# Mutating a helical minibinder against ubiquitin-conjugating enzyme E2 C

The binder covered a surface of ubiquitin-conjugating enzyme E2 C formed by one face of a helix, an adjacent strand and the surrounding loops. It was a 67-residue minibinder that laid two helices across this site. All structures and binding effects described here were computed, and none were measured.

Target sequence: MASQNRDPAAASVAAARKGAEPSRGAARGPVGKRLQQELMTLVMSGDKGISAFPESDNLFKWVGTIHGAAGTVYEDLRYKLSLEFPSGYPYNAPTVKFLTPCYHPNVDTQGNICLDILKNKWSALYDVRTILLSIQSLLGEPNTDSPLNTHAAELWKNPTAFKKYLQETYSKQVSSQDP

Starting binder: QDESREEEREAILEFLQELQERLDRALERRRKNPPEGEEGREYMENLEELREELDEQIEKFKRRREQ

Computed backbone of the complex, before any changes:
């Protein structure tokens, strides 16, 4: 038995019995320390077009930002996402949803994302950086075989039409329609 | 309770400030020895943008405590 490691993410595995966390003061506990390390990794890697930060009073809920990659129809568009980390993190996947409406074959009108690493292919070795890079990649490379948005999946076959519709809907949804 | 929320906010703020210090040191080192090429310029631009965003987050934390 390795007693040297009171470092705590491993201890949290046993707490997968729902509602049990090994420490109070969640930001200083084992999952909080892991999330702090994940934020450090994300920032210091300097990846283009992704960032995320915790909300001011909840280290277990972050707001992420993804810019569409150059050369894709999402180029120059920006999306905010919520990331919610469950008590069983990192052994349970976080819940990740678009906050900015996103027209995409694998995103529904509620902002839910169909991406296998957020579901049945989640791994405790993944982190926030991996999640954001994967979603950014998904924007430019949708899975059109089993879409959440069939309209978007069909329109994807015509990139010029897709981009025009995307930009029109983004403009309406992001820039409020008043004067 | 209010004390528990305050402790969580302080822990998060302390961490963001530590991150700010580390990012500043990384930027300073790279300004002295800039990475070469277009990839290097892009990396520096991304770090500068993240530094600005981090400043905004830290200011948001401070403003919420003053409310």
């Amino acid at each position: 038995m390795a007693s040297q490691n009171r470092d705590p993410a491993a201890a949290s595995v046993a707490a997968a019995r729902k509602g049990a966390e090994p420490s109070r003061g969640a930001a200083r506990g084992p999952v909080g320390k892991r999330l702090q390390q994940e934020l450090m990794t994300l920032v210091m890697s300097g990846d283009k077009g992704i960032s995320a930060f915790p909300e001011s009073d909840n280290l277990f809920k972050w707001v992420g930002t993804i810019h569409g990659a150059a050369g894709t129809v999402y180029e120059d568009l920006r999306y905010k996402l919520s990331l919610e980390f469950p008590s069983g993190y990192p052994y349970n996947a976080p819940t990740v949803k678009f906050l900015t409406p996103c027209y995409h074959p694998n995103v529904d009108t509620q902002g839910n994302i169909c991406l296998d690493i957020l579901k049945n292919k989640w791994s405790a070795l993944y982190d926030v950086r991996t999640i954001l890079l994967s979603i950014q990649s998904l924007l430019g490379e949708p899975n059109t075989d089993s879409p959440l948005n069939t309209h978007a999946a069909e329109l994807w076959k015509n990139p010029t039409a897709f981009k025009k519709y995307l930009q029109e809907t983004y403009s309406k949804q992001v820039s409020s329609q008043d004067p | 309770q209010d004390e528990s929320r305050e402790e969580e906010r302080e822990a998060i703020l302390e961490f963001l400030q530590e991150l700010q210090e580390r990012l500043d040191r990384a930027l300073e080192r790279r300004r002295k020895n800039p990475p070469e090429g277009e990839e290097g310029r892009e990396y520096m631009e991304n770090l500068e943008e993240l530094r600005e965003e981090l400043d905004e987050q830290i200011e948001k934390f401070k403003r919420r405590r003053e409310q």

Each trial mutated the reference, meaning the best binder so far, and was compared with it.

## Trial 1: E8G/F15Y

In the binder's first helix, E8 touched target G25, A26 and A27, hydrogen-bonding to both alanine backbones, while F15 lay against target Q36, L39 and M40. Computed binding went down, and both mutations were discarded. Y15 added backbone hydrogen bonds to target Q36 and M40, but G8 held no lasting contact. That loss, or glycine's poor helix propensity, may have outweighed the new bonds.

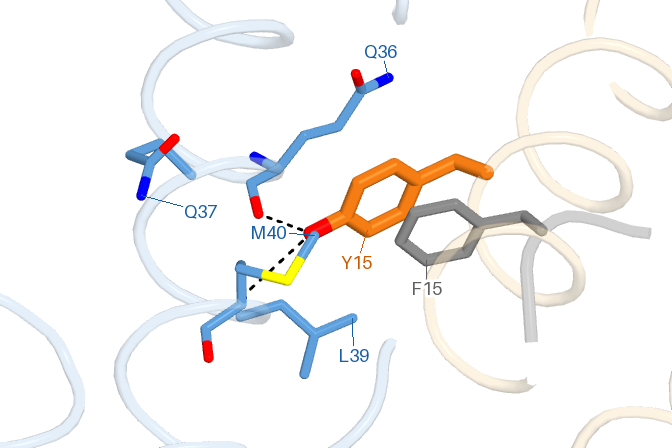
F15Y near target Q36, L39 and M40, with the old side chain gray, the new one orange and target residues blue. Each close-up shows one of several predicted models, with close polar atoms joined by dashes; the text follows the consensus of the predictions, so the two can differ.

## Trial 2: E8M

The same glutamate, bonded to the backbone of target A26 and A27, became methionine. Predicted affinity increased, making this the reference. M8 reached target D57, L59 and F60, although binder A11 left target R28. Covering nonpolar surface was probably worth more than the exposed hydrogen bonds.

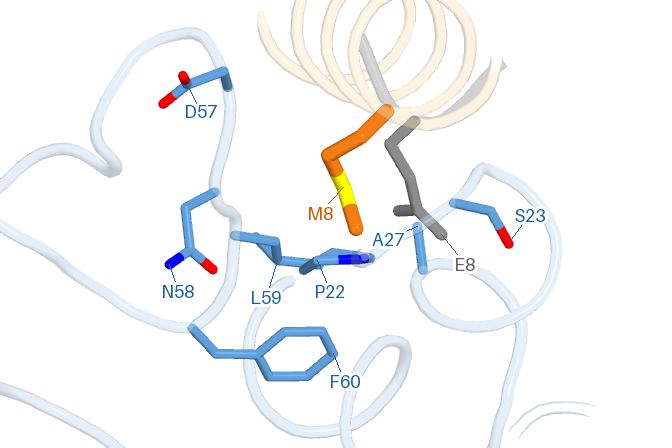
E8M beside target A27, D57, L59 and F60.

## Trial 3: E10K/A11G/L19H/L47Q

Binder E10 had no stable contact, A11 grazed target A27, L19 sat on target L39, M40 and V43, and second-helix L47 met target M44. Computed binding fell sharply, and the set was rejected. No reliable pose emerged. Making two interface leucines polar was a plausible cause, though the glycine could also have weakened the helix.

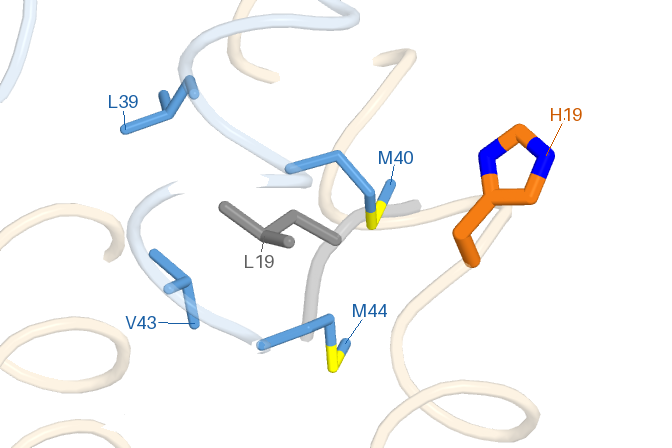
L19H, overlaid on the reference pose, near target L39, M40, V43 and M44.

## Trial 4: L16I

First-helix L16 only brushed target L39 and F53. Predicted affinity was essentially unchanged, so leucine stayed. I16 touched target P54, while binder M8 lost target L59 and binder L23 lost target M44, changes that may have cancelled out.

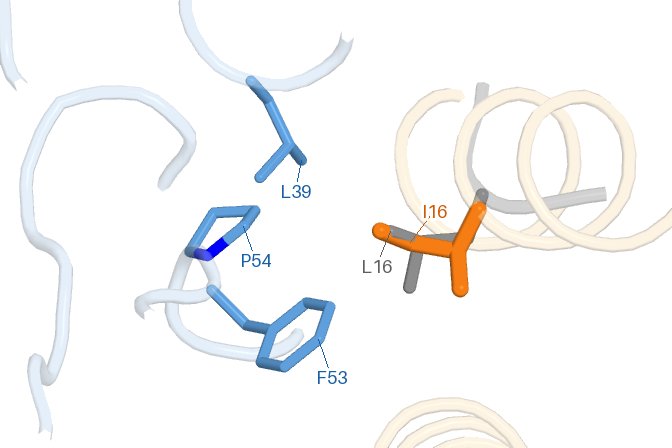
L16I near target L39, F53 and P54.

## Trial 5: S4E/F15L

Near the binder's N-terminus, S4 skimmed target S23, while F15 now rested on target Q36 and L39. The pair was predicted to stabilize the complex and was kept. Both replacements retained those contacts, and binder I12 and E18 gained target S56 and M40, respectively. The smaller leucine may have let the helix settle, but neither mutation was tested alone.

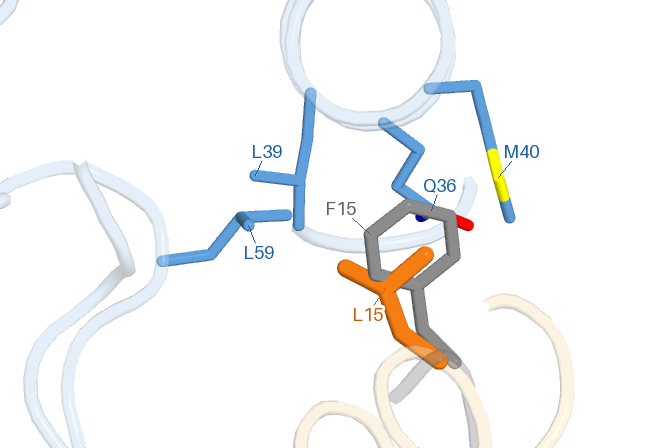
F15L among target Q36, L39, M40 and L59.

## Trial 6: L16I

In the updated reference, L16 still lightly touched target L39 and F53. This time predicted affinity was lower, and leucine again stayed. I16 merely grazed target F53, without the P54 contact seen in trial 4. The effect of this β-branched side chain apparently depended on its surroundings.

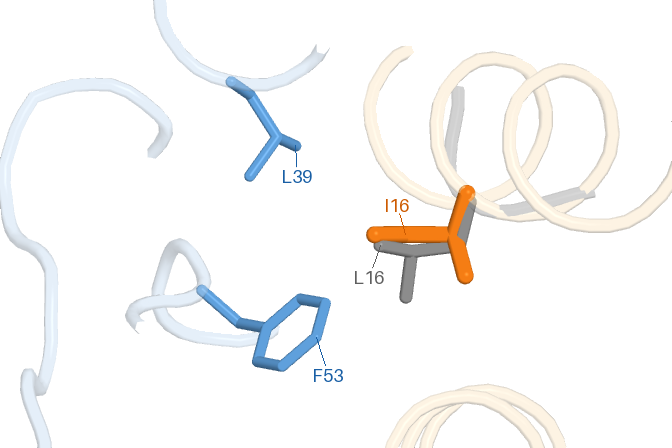
L16I near target L39 and F53.

## Trial 7: E18N/L54Y

Binder E18 lay against target M40, and second-helix L54 against target F53. The mutations were predicted to destabilize the complex greatly and were dropped. N18 made no steady contact, Y54 touched target V43 as well as F53, and binder I12 lost target S56. A bulky, hydroxyl-bearing ring may have crowded this nonpolar spot, though asparagine also favors helices poorly.

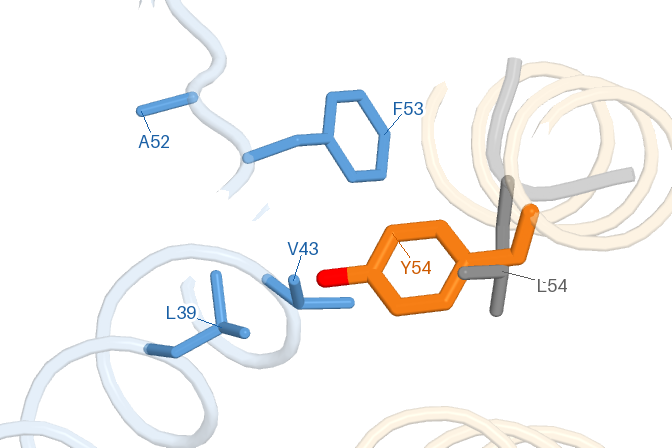
L54Y beside target L39, V43 and F53.

## Trial 8: A26K/Q57E

Binder A26, in the first helix, barely reached target M44, and second-helix Q57 leaned on target F53. Computed binding went up, giving a new reference. K26 lay along target M44 and hydrogen-bonded to its backbone, while E57 stayed on target F53. Among other shifts, binder R9 formed a salt bridge with target D57 and binder Y43 lost its bond to target M44. Lysine's reach toward the end of the target helix may have helped, but its share was not isolated.

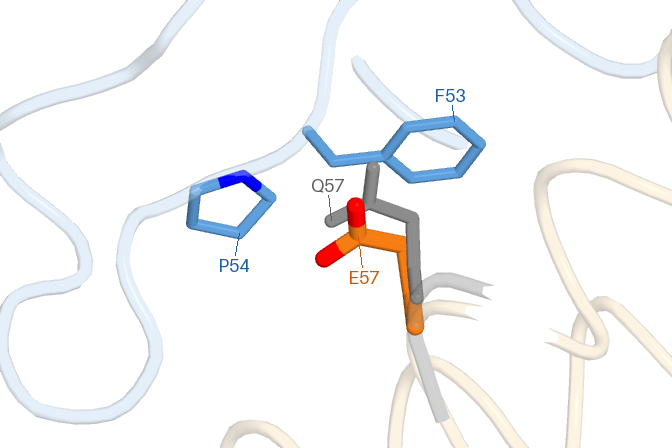
Q57E beside target F53 and P54.

## Trial 9: Q1S/L19I

Terminal Q1 had no persistent contact, whereas L19 sat on target L39, M40 and V43. Predicted affinity was higher, and both mutations were carried forward. S1 remained free and I19 kept the same partners, so the contacts did not explain the gain.

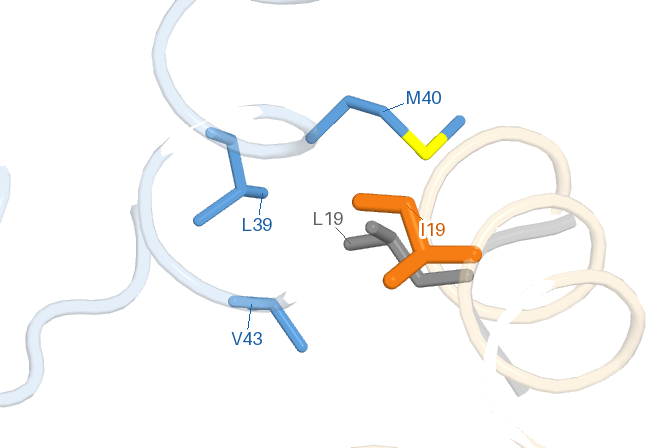
L19I against target L39, M40 and V43.

## Trial 10: Y43N/L50M/E57W/F61T

Along the second helix, Y43 skimmed target M44, S45 and G46, L50 touched target V43, E57 target F53, and F61 target S56. Predicted affinity increased, and this variant became the reference.

N43 hydrogen-bonded to the backbone of target S45 and G46. M50 spread across target V43, S51 and F53, W57 covered target F53 and V63, and T61 stayed on target S56. Some peripheral contacts disappeared, including binder R64's hydrogen bond to target S56. Broader packing and the new backbone bonds may have acted together.

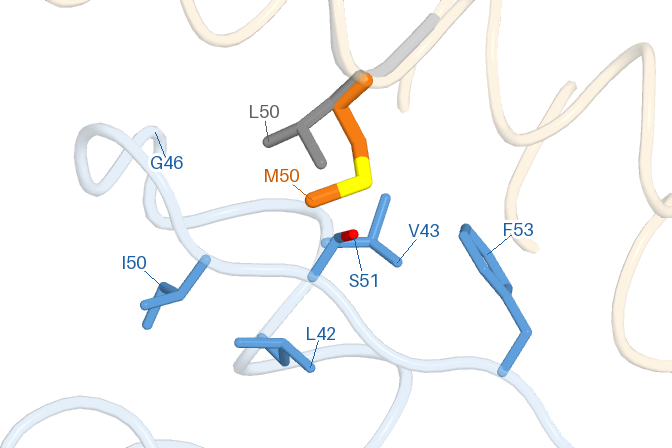
L50M near target V43, S51 and F53.

## Trial 11: E4W/I12Y/I19V/W57H

Binder E4 grazed target P22, I12 nestled among target P54, D57, N58 and L59, I19 met target L39, M40 and V43, and W57 covered target F53 and V63. Computed binding hardly moved, and the reference stood. W4 hydrogen-bonded to target E21 and Y12 to the target P54 backbone, but V19 lost target L39 and H57 lost target V63. New polar contacts may have offset the reduced packing.

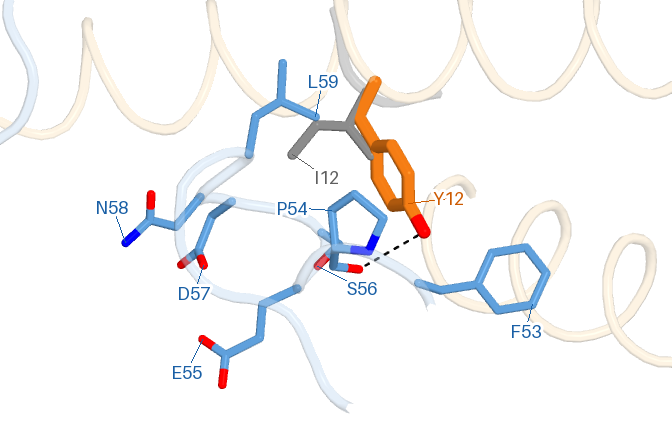
I12Y beside the target stretch from P54 to L59.

## Trial 12: R30K/W57E

First-helix R30 made no regular contact, and W57 lay over target F53 and V63. Predicted affinity stayed level, so neither mutation was kept. K30 was also free. E57 retained only target F53, from which binder L16 withdrew. Tryptophan's extra coverage seemed dispensable.

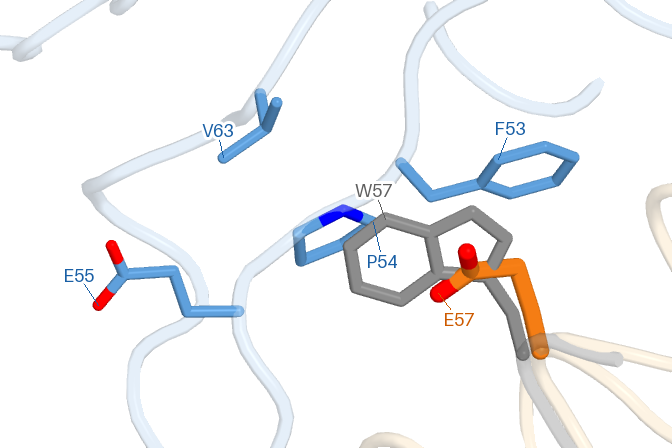
W57E near target F53 and V63.

## Trial 13: I12R/K26A

Binder I12 touched target P54, D57, N58 and L59, while K26 bonded to the target M44 backbone. Predicted affinity decreased steeply, and the pair was discarded. The model found no dependable pose. Earlier references had carried alanine at 26, so suspicion fell mainly on R12, whose charge may have been hard to bury even near an aspartate.

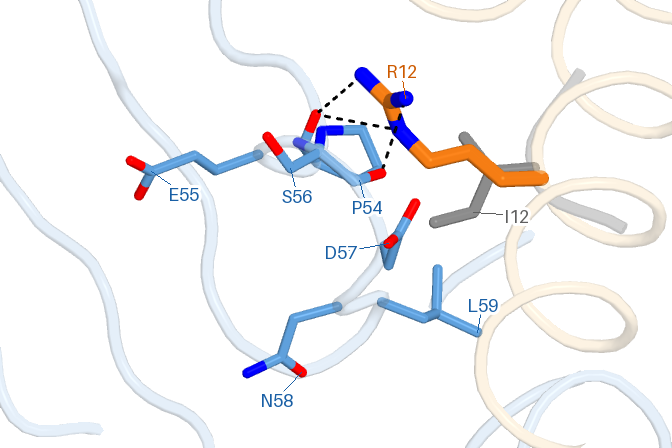
I12R beside target P54, D57, N58 and L59.

## Trial 14: R22K/W57E

First-helix R22 spanned target M40 and M44, and W57 target F53 and V63. The pair had little effect on computed binding and was set aside. K22 kept only target M40, and E57 only target F53, suggesting that the lost contacts contributed little.

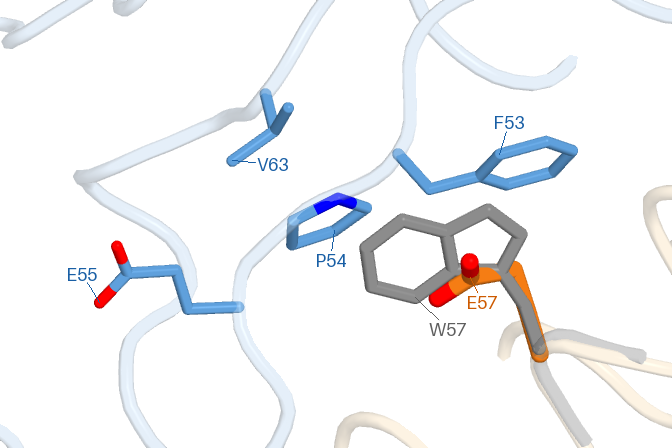
W57E near target F53 and V63.

## Trial 15: N43H/W57E

Binder N43 bonded to the backbone of target S45 and G46, while W57 rested on target F53 and V63. Predicted affinity was about the same, leaving the reference in place. H43 touched target G46 without those bonds, and E57 again lacked target V63. Neither feature appeared essential to the gain in trial 10.

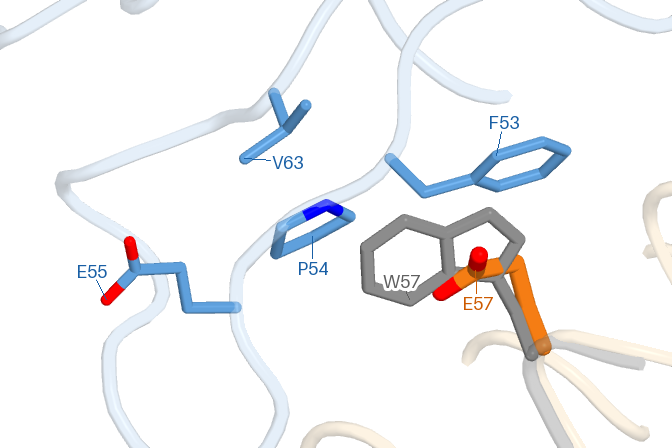
W57E beside target F53 and V63.

## Trial 16: R22K/R64L

R22 touched target M40 and M44, and R64, late in the second helix, met target S56. No clear change in computed binding followed, and both arginines stayed. K22 lost target M44 and L64 barely reached target S56, but binder T61 gained a hydrogen bond to that serine, perhaps compensating.

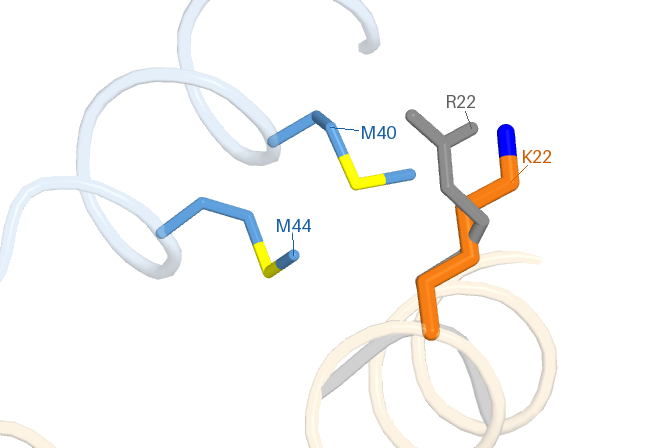
R22K beside target M40 and M44.

## Trial 17: K26R/N46Q

Binder K26 bonded to the target M44 backbone, while N46 bonded to that of target G46 and touched target D47 and K48. The predicted stability of the complex held steady, and the pair was not adopted. R26 preserved lysine's contacts, and Q46 bonded to the target G49 backbone instead. Similar hydrogen-bond donors seemed interchangeable here.

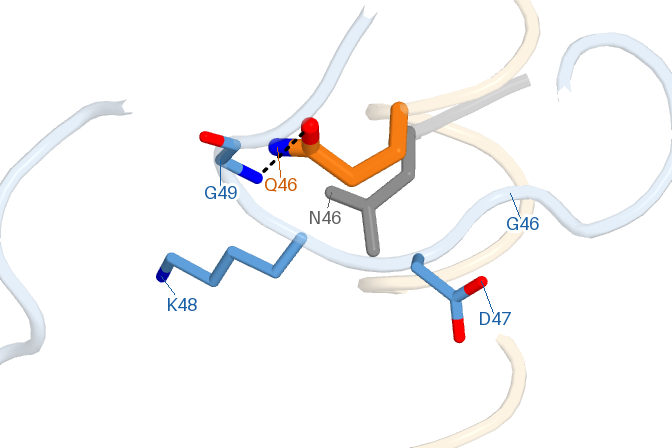
N46Q along the target loop from G46 to G49.

## Trial 18: A11Q/M50L

Binder A11 brushed target A27, and M50 covered target V43, S51 and F53. Predicted affinity was comparable, so the reference remained. Q11 leaned on target A27 and binder E7 formed a salt bridge with target R28, while L50 lost target F53. These changes may have balanced.

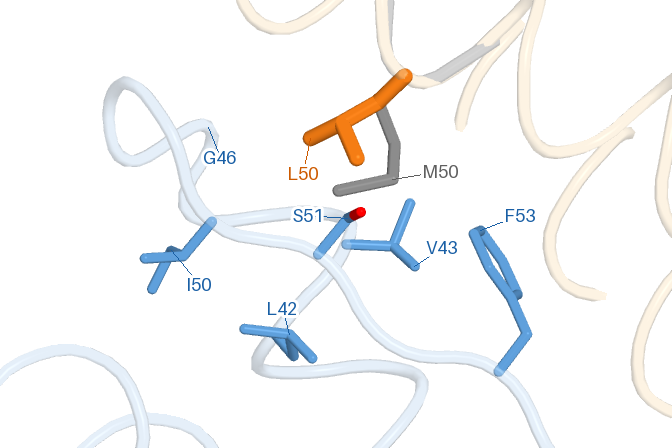
M50L near target V43, S51 and F53.

## The final design and the target's preferences

The trial 10 variant was best overall, with a confidently modelled interface and far higher predicted affinity than the start.

Final binder: SDEEREEMREAILELLQEIQERLDRKLERRRKNPPEGEEGRENMENLEEMREELDEWIEKTKRRREQ

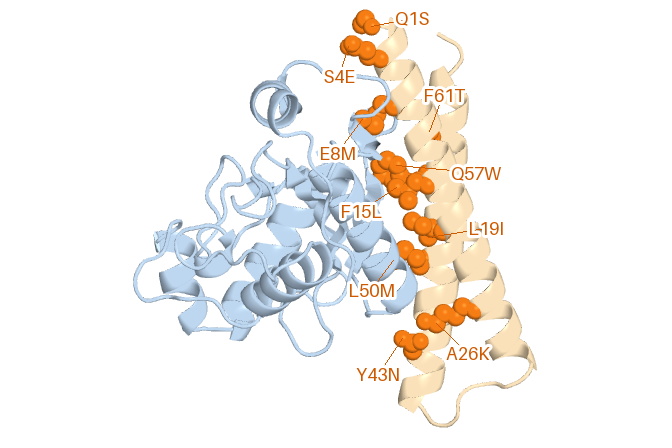
The final complex, with the target pale blue, the binder pale orange and side chains differing from the start as orange spheres.

The predictions favored nonpolar side chains along the binder's first helix: methionine at 8 and isoleucine at 12 near target L59, leucine at 15 and 16, and isoleucine at 19 over target L39, M40 and V43. Methionine at 8 was the only gain traced to a single mutation. On the second helix, they favored leucine at 47 against target M44, methionine or leucine at 50 over target V43, and leucine at 54 against target F53.

At the rim, the favored designs had lysine or arginine at 26 and an amide at 46, bonding to the target backbone. Positions 22, 43, 57 and 64 tolerated the alternatives tried in the final design. The predictions argued against isoleucine at 16 and, less certainly because these came in combinations, against glycine at 8 or 11, arginine at 12, polar residues at 19 and 47, and asparagine at 18 with tyrosine at 54.